The target is a VOC family protein from Acinetobacter, possibly a single domain of it. Its binding site spans a helix, neighbouring strands and loops, with hydrophobic side chains lying among polar and charged ones.

Target sequence: MRTRPRYFIYKGNLADMSNCFHLAYNVRDLNQCRDFYTKVLGCIEGRSTKTWIDLNFFGHQLSLHLGEPFSVSNTGLVDKYKVPMPHLGLILPMKEWEKLAQNLVAHHIQFIIPPSIRFKGKPGEQAIMFFSDPSGNPIEIKGFSNMTSIFAK

Starting minibinder: QESTPEEKEERKRIYEEMIQEGENKGPKEGKKRAVDVLLLLAKKTKNLKTIKALREQFRKILNQ

Predicted complex (target, then binder):
Amino acid sequence: MRTRPRYFIYKGNLADMSNCFHLAYNVRDLNQCRDFYTKVLGCIEGRSTKTWIDLNFFGHQLSLHLGEPFSVSNTGLVDKYKVPMPHLGLILPMKEWEKLAQNLVAHHIQFIIPPSIRFKGKPGEQAIMFFSDPSGNPIEIKGFSNMTSIFAK
Amino acid sequence: QESTPEEKEERKRIYEEMIQEGENKGPKEGKKRAVDVLLLLAKKTKNLKTIKALREQFRKILNQ
Repeated sequence: MRTRPRYFIYKGNLADMSNCFHLAYNVRDLNQCRDFYTKVLGCIEGRSTKTWIDLNFFGHQLSLHLGEPFSVSNTGLVDKYKVPMPHLGLILPMKEWEKLAQNLVAHHIQFIIPPSIRFKGKPGEQAIMFFSDPSGNPIEIKGFSNMTSIFAK
Repeated sequence: QESTPEEKEERKRIYEEMIQEGENKGPKEGKKRAVDVLLLLAKKTKNLKTIKALREQFRKILNQ
């Protein structure tokens, strides 16, 4: 079934209002993770209490709650890397991915999978990087030069 | 902030050093895809602290 978003025409731009994703997980130290997500990843802080915080995570809502993080295990090899499961993923346009990668390296982030290219020269070519927040929650950031290629075969 | 001439020259030196280190080590397939991305980022950055951090990560991968 096809749905059409409602359009509001702005001066110079057409805005497309769409759903956003919501995810929540525990962190061991709320203040430490607040600093990581806002200062290193560039998230914008929303509402908060002593035990939880809402973040604008690149246009999606991520909620961090004080508590014991979920268990993480590795899958088998994917392109010669063991991938932690479960994990949060974000897909960015390539220029934004490059900017974030530079900032993560400048903050001396320890990568599970360093900034690299998958499927080079193919329709699904993508940049990737994989790291954890301070509580060990795994995060994968992908970058595409052509966002229509996200689902390329 | 704009880079000083001294900072631009140091970034160029670091970038050329990284290229030479990569050529000397000759990393294979998986490592090469990662070090090539770090070289691309080093070429693009205009921040001296950032290129120094990129060099550290680059060396870490080369020496794995």

The binder's second and third helices face this site. Residues numbered up to 64 below are the binder's, and all higher numbers are the target's. Every structure is computed, and every effect comes from comparing predicted interfaces, with nothing measured.

## Candidate 1: V37M

Binder Val37, in helix 2, rests against target Trp97, Pro115, Ser116 and Ile117. How does V37M change predicted affinity?

It probably raises it, and this candidate becomes the current lead. Methionine keeps the same partners, while binder Arg33 gains packing and a backbone hydrogen bond with Ile117, though it also nears the like-charged Arg118. A longer, flexible side chain may fit this largely hydrophobic patch better.

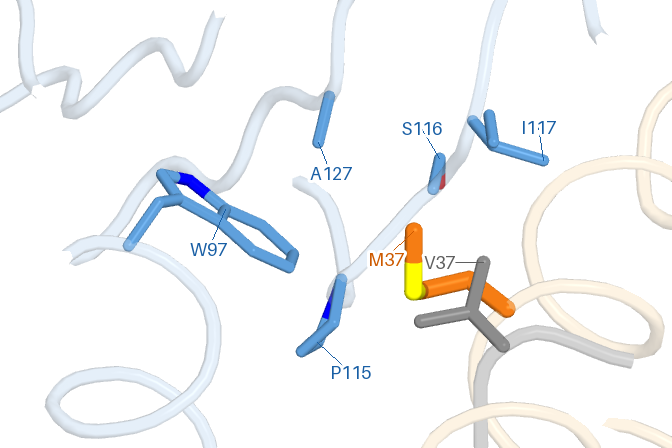
V37M beside Trp97, Pro115, Ser116 and Ile117, with the old side chain gray, the new one orange and target residues blue. These views use one predicted model apiece and draw its polar contacts as dashes; the discussion ignores those that don't recur across predictions.

## Candidate 2: A34L

Ala34, in helix 2, sits against target Pro114. If you tried A34L, what would you anticipate for binding?

A steep predicted decline. No reliable bound arrangement emerges, perhaps because leucine is too bulky for the space.

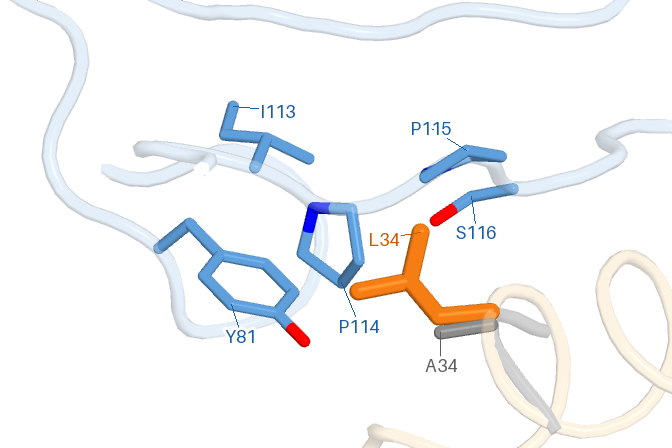
A34L overlaid on the earlier pose, near Pro114 and Pro115.

## Candidate 3: K31L

Lys31, in helix 2, only grazes target Tyr81. True or false: K31L weakens predicted binding.

True. Leucine lies against Lys80 and Tyr81, and binder Leu41 reaches Pro115, but binder Glu29 loses its salt bridge to Lys80. This edge of the site may prefer a polar, positive side chain.

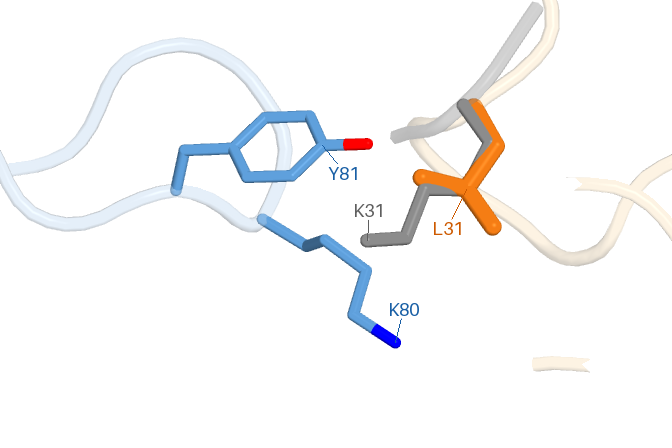
K31L with target Lys80 and Tyr81.

## Candidate 4: A53R

Ala53, in helix 3, touches target Val105. Should you prioritize A53R when choosing binders to make?

No, predicted binding falls sharply. The complex cannot be modelled with confidence, which suggests that a long, charged side chain is a poor fit against this valine.

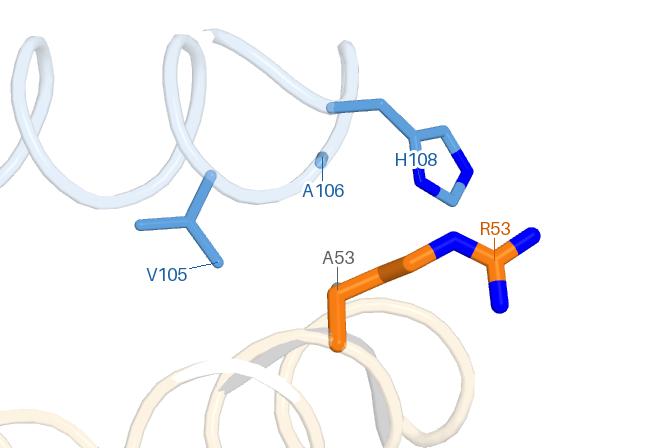
A53R near target Val105, Ala106 and His108.

## Candidate 5: L54I

Leu54, in helix 3, also leans on target Val105. Would L54I tighten or loosen the modelled grip?

Likely neither, so the current lead stays. Isoleucine keeps the contact, presumably because it is similar in size and equally nonpolar. Elsewhere the binder gains packing on Gln102 and Ala106 and loses some on Asp79 and Lys80.

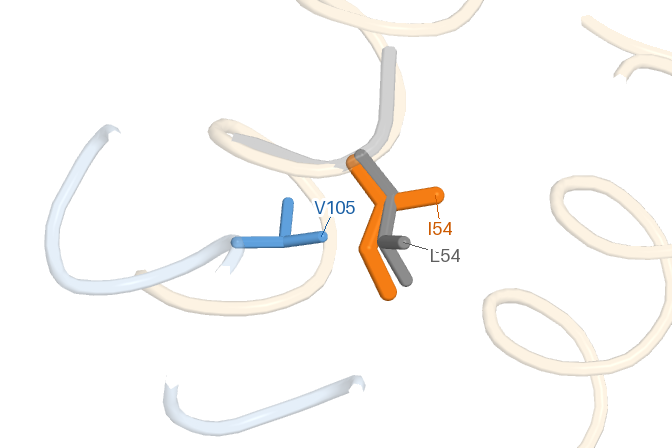
L54I against target Val105.

## Candidate 6: L54D

L54D puts aspartate in place of that same leucine beside Val105. Is predicted binding up, down or flat?

Far down, with no dependable pose. Aspartate is short and charged, and shielding it from water against a valine would probably be costly.

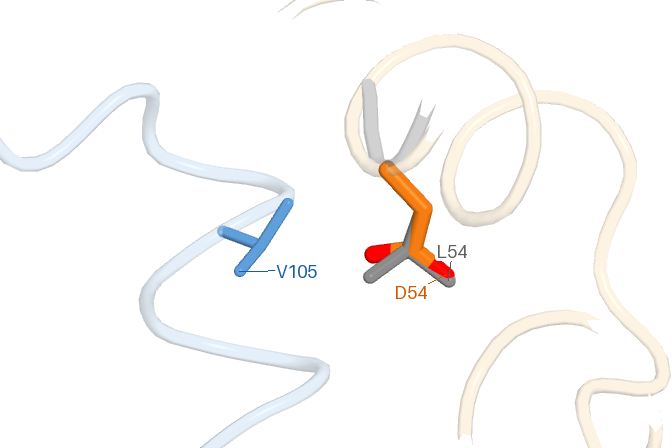
L54D overlaid on the earlier pose, beside Val105.

## Candidate 7: K44R

Lys44, in helix 2, lies along target Glu98 and forms a salt bridge with it. How does K44R change predicted affinity?

It probably leaves it unchanged, and the mutation is not kept. Arginine gives up the packing but retains the salt bridge, so the positive charge seems to be what matters.

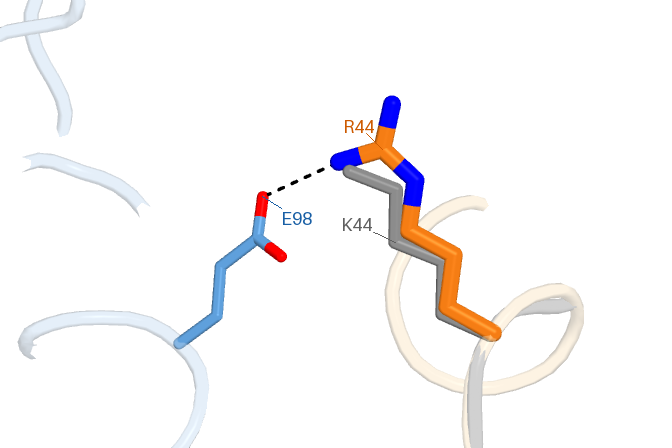
K44R with target Glu98.

## Candidate 8: L41M

In the current lead, Leu41 of helix 2 contacts target Glu98. What would you anticipate from L41M?

A decline in predicted binding. Methionine meets Ala101, Gln102 and Pro115 instead, and binder Gln57 gains contacts with Ile109 and Phe111. However, binder Lys44 no longer lies along Glu98, and the salt bridge from binder Glu29 to Lys80 goes. These losses may outweigh the gains.

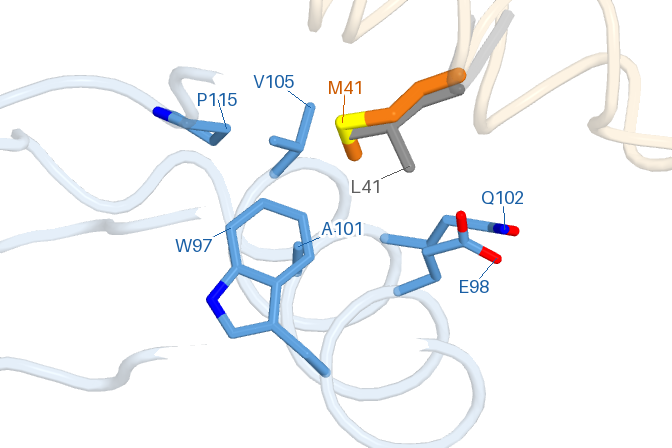
L41M among target Glu98, Ala101, Gln102 and Pro115.

## Candidate 9: L54K

L54K offers lysine to target Val105, where the current lead has Leu54. True or false: it makes a weaker predicted binder.

True, by a wide margin, and no convincing complex forms in the prediction. With both charges faring badly and isoleucine tolerated, this position appears to need a hydrophobic side chain.

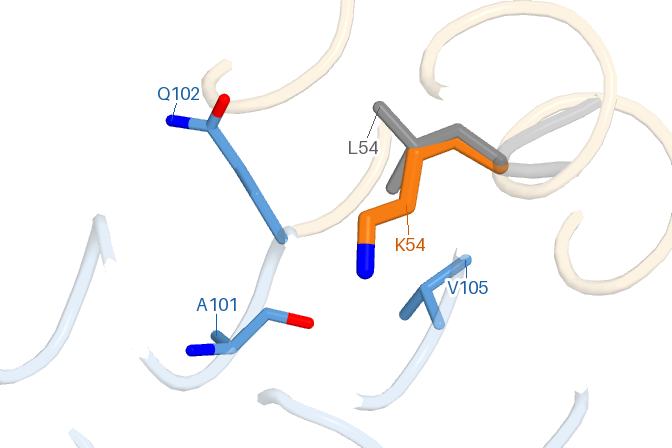
L54K overlaid on the earlier pose, near Ala101, Gln102 and Val105.

## Candidate 10: T45L

Thr45, in the loop between helices 2 and 3, hydrogen-bonds to target Gln102. Does T45L deserve priority?

No, predicted binding drops greatly. Leucine touches Gln102 but has no hydroxyl to bond with it. Binder Gln57 gains contacts, yet Arg33 and Glu56 lose their hydrogen bonds to target Ile117 and His108. The threonine may help hold the whole interface in register.

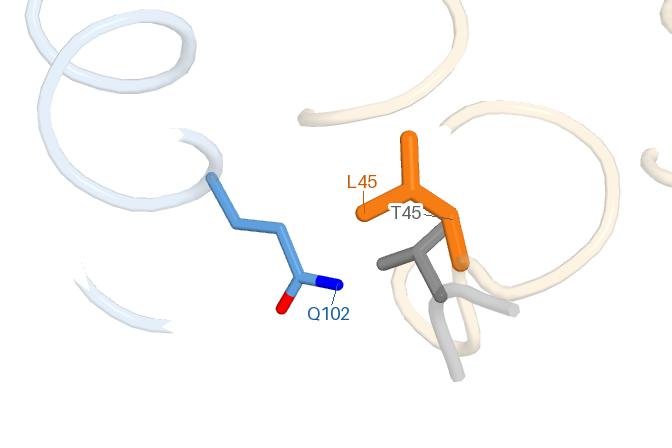
T45L beside target Gln102.

## Candidate 11: A34S

A34S adds a hydroxyl to Ala34, which rests on target Pro114. Would it tighten or loosen the modelled grip?

Tighten it, and the candidate becomes the current lead, carrying V37M as well. Serine hydrogen-bonds to the backbone of Pro115. It is probably small enough to fit while satisfying an available backbone carbonyl.

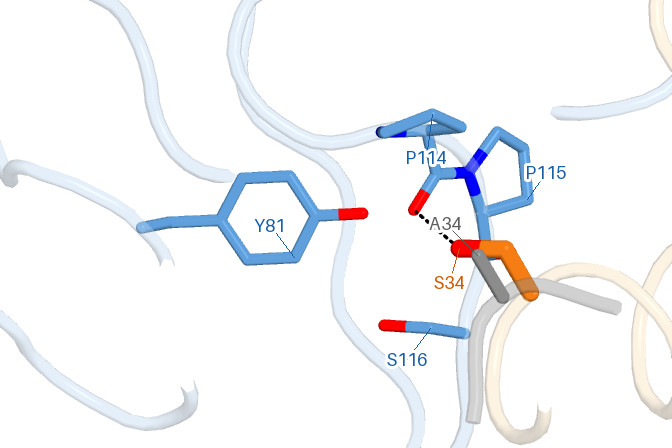
A34S near target Pro114, Pro115 and Ser116.

## Candidate 12: G30F

Gly30, early in helix 2, makes only glancing contact with target Lys80 and Tyr81. Up, down or flat: predicted binding after G30F?

Down, markedly. The binder shifts, with the new ring against Phe119. Binder Leu41 reaches Pro115, but Arg33 stops packing on Ile117. The original pose may have no room for a ring here.

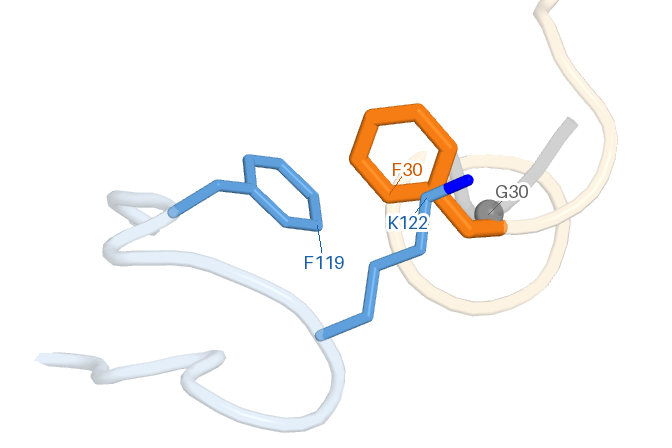
G30F near Phe119 and Lys122, with the old binder overlaid on the new pose.

## Candidate 13: S34Q

Ser34 bonds to the backbone of target Pro115. How does S34Q change predicted affinity?

It probably lowers it. Glutamine hydrogen-bonds to Tyr81 and touches Pro114 and Ser116, but the backbone bond is lost. Polarity alone seems insufficient, and the side chain likely has to be short too.

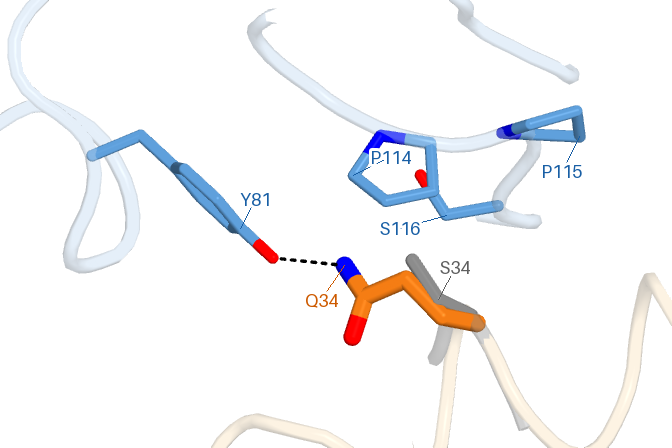
S34Q among target Tyr81, Pro114, Pro115 and Ser116.

## Candidate 14: M37I

Met37 covers target Trp97, Pro115, Ser116 and Ile117. What would you expect for binding with M37I?

A predicted decline. Isoleucine has the same partners, so the contacts do not explain it. Like valine, it branches close to the backbone and may adapt to this surface less well than methionine.

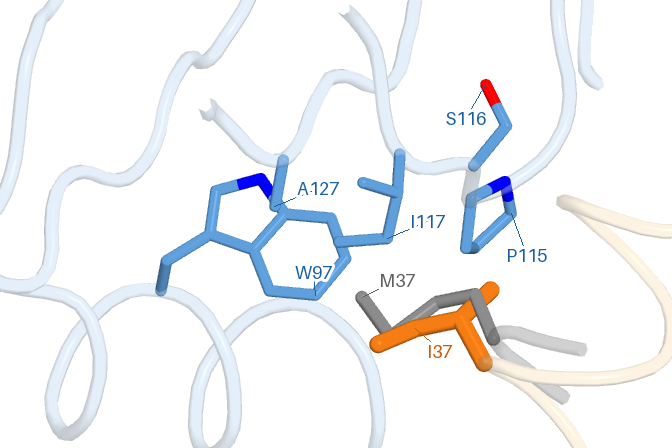
M37I beside target Trp97, Pro115, Ser116 and Ile117.

## Candidate 15: S34M

S34M replaces the serine that bonds to target Pro115 with methionine. True or false: predicted binding weakens.

True, severely, and the binder finds no trustworthy placement. Leucine, glutamine and methionine all do poorly here, which points to a size limit.

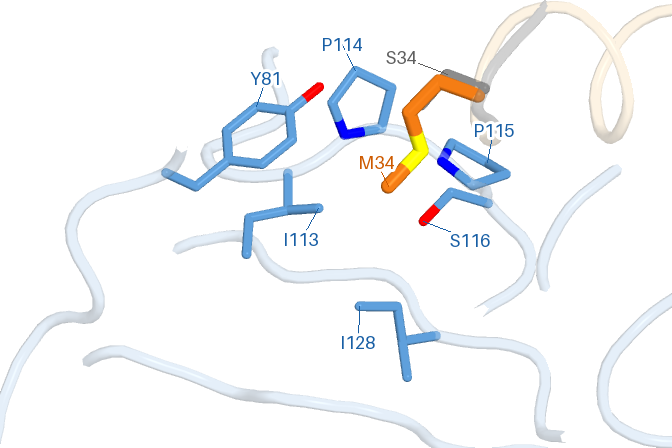
S34M overlaid on the earlier pose, near Tyr81, Pro114 and Pro115.

## Candidate 16: K31R

K31R changes the lysine that brushes target Tyr81 to arginine. Is it one to prioritize?

Not particularly, since predicted binding barely moves, and the current lead stands. Arginine packs against Tyr81 and hydrogen-bonds to it without evident benefit. Keeping the charge may be why it is tolerated where leucine is not.

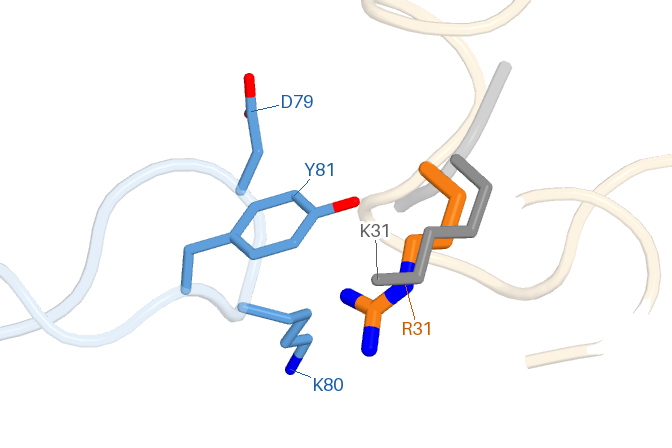
K31R near target Asp79, Lys80 and Tyr81.

## Candidate 17: K28D

Lys28, in the loop before helix 2, has no lasting contact with the target. Would K28D tighten or loosen the modelled grip?

Tighten it, making this the current lead. Aspartate makes no steady contact either, and binder Arg33 loses its packing on Ile117, so the contacts leave the gain unexplained. A negative charge might stabilize the start of the helix or suit the target's nearby lysines.

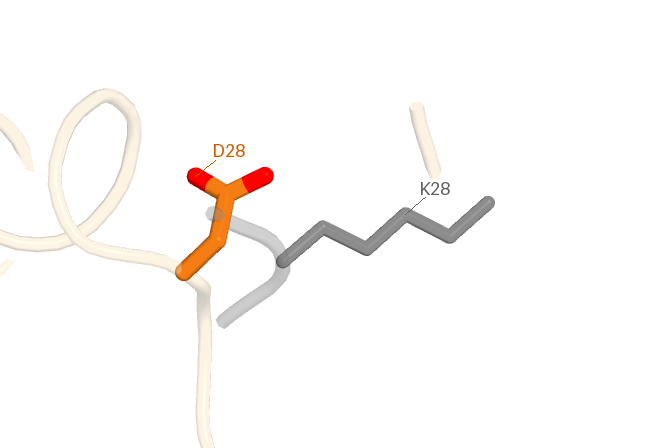
K28D, with no target residue close enough to be drawn.

## Candidate 18: K44F

K44F substitutes phenylalanine for the lysine paired with target Glu98. Is predicted binding up, down or flat?

Sharply down. The ring has no consistent target partner, and a new salt bridge from binder Asp36 to Lys120 does not compensate. Since arginine is tolerated, the lost charge pairing is the likely cause.

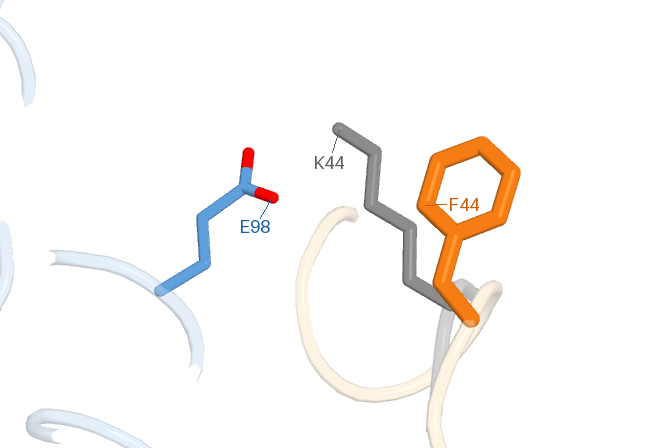
K44F beside target Glu98.

## What the target wants

The best design overall is candidate 17, which combines V37M, A34S and K28D. It is predicted to bind far better than the starting design, with a confidently modelled interface.

Final sequence: QESTPEEKEERKRIYEEMIQEGENKGPDEGKKRSVDMLLLLAKKTKNLKTIKALREQFRKILNQ

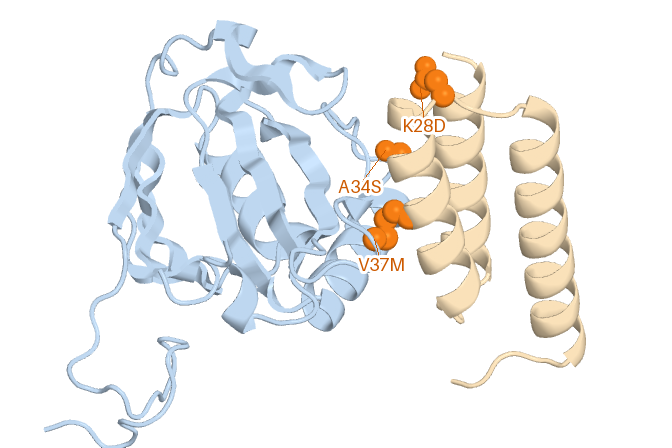
The final complex, with the target pale blue, the binder pale orange and the side chains that differ from the start as orange spheres.

On helix 2, the predictions favor flexible methionine at 37 over the target's Trp97 and Pro115 to Ile117, and a small serine at 34 bonding to the backbone of Pro114 and Pro115. They also favor leucine at 41 and a positive charge at 44 facing Glu98. In the loops, they prefer threonine at 45 for its bond to Gln102 and, for less clear reasons, aspartate at 28.

On helix 3, target Val105 is best met by alanine at 53 and leucine or isoleucine at 54. Binder Arg33, Leu38, Thr50, Glu56, Lys60 and Ile61 also contact the target, but their preferences are untested.

The predictions argue against bulk at 30 and 34, charge against Val105, and hydrophobic replacements for the polar residues at 31, 44 and 45. Extra contacts help little if they come at the expense of the pose or an existing polar pairing.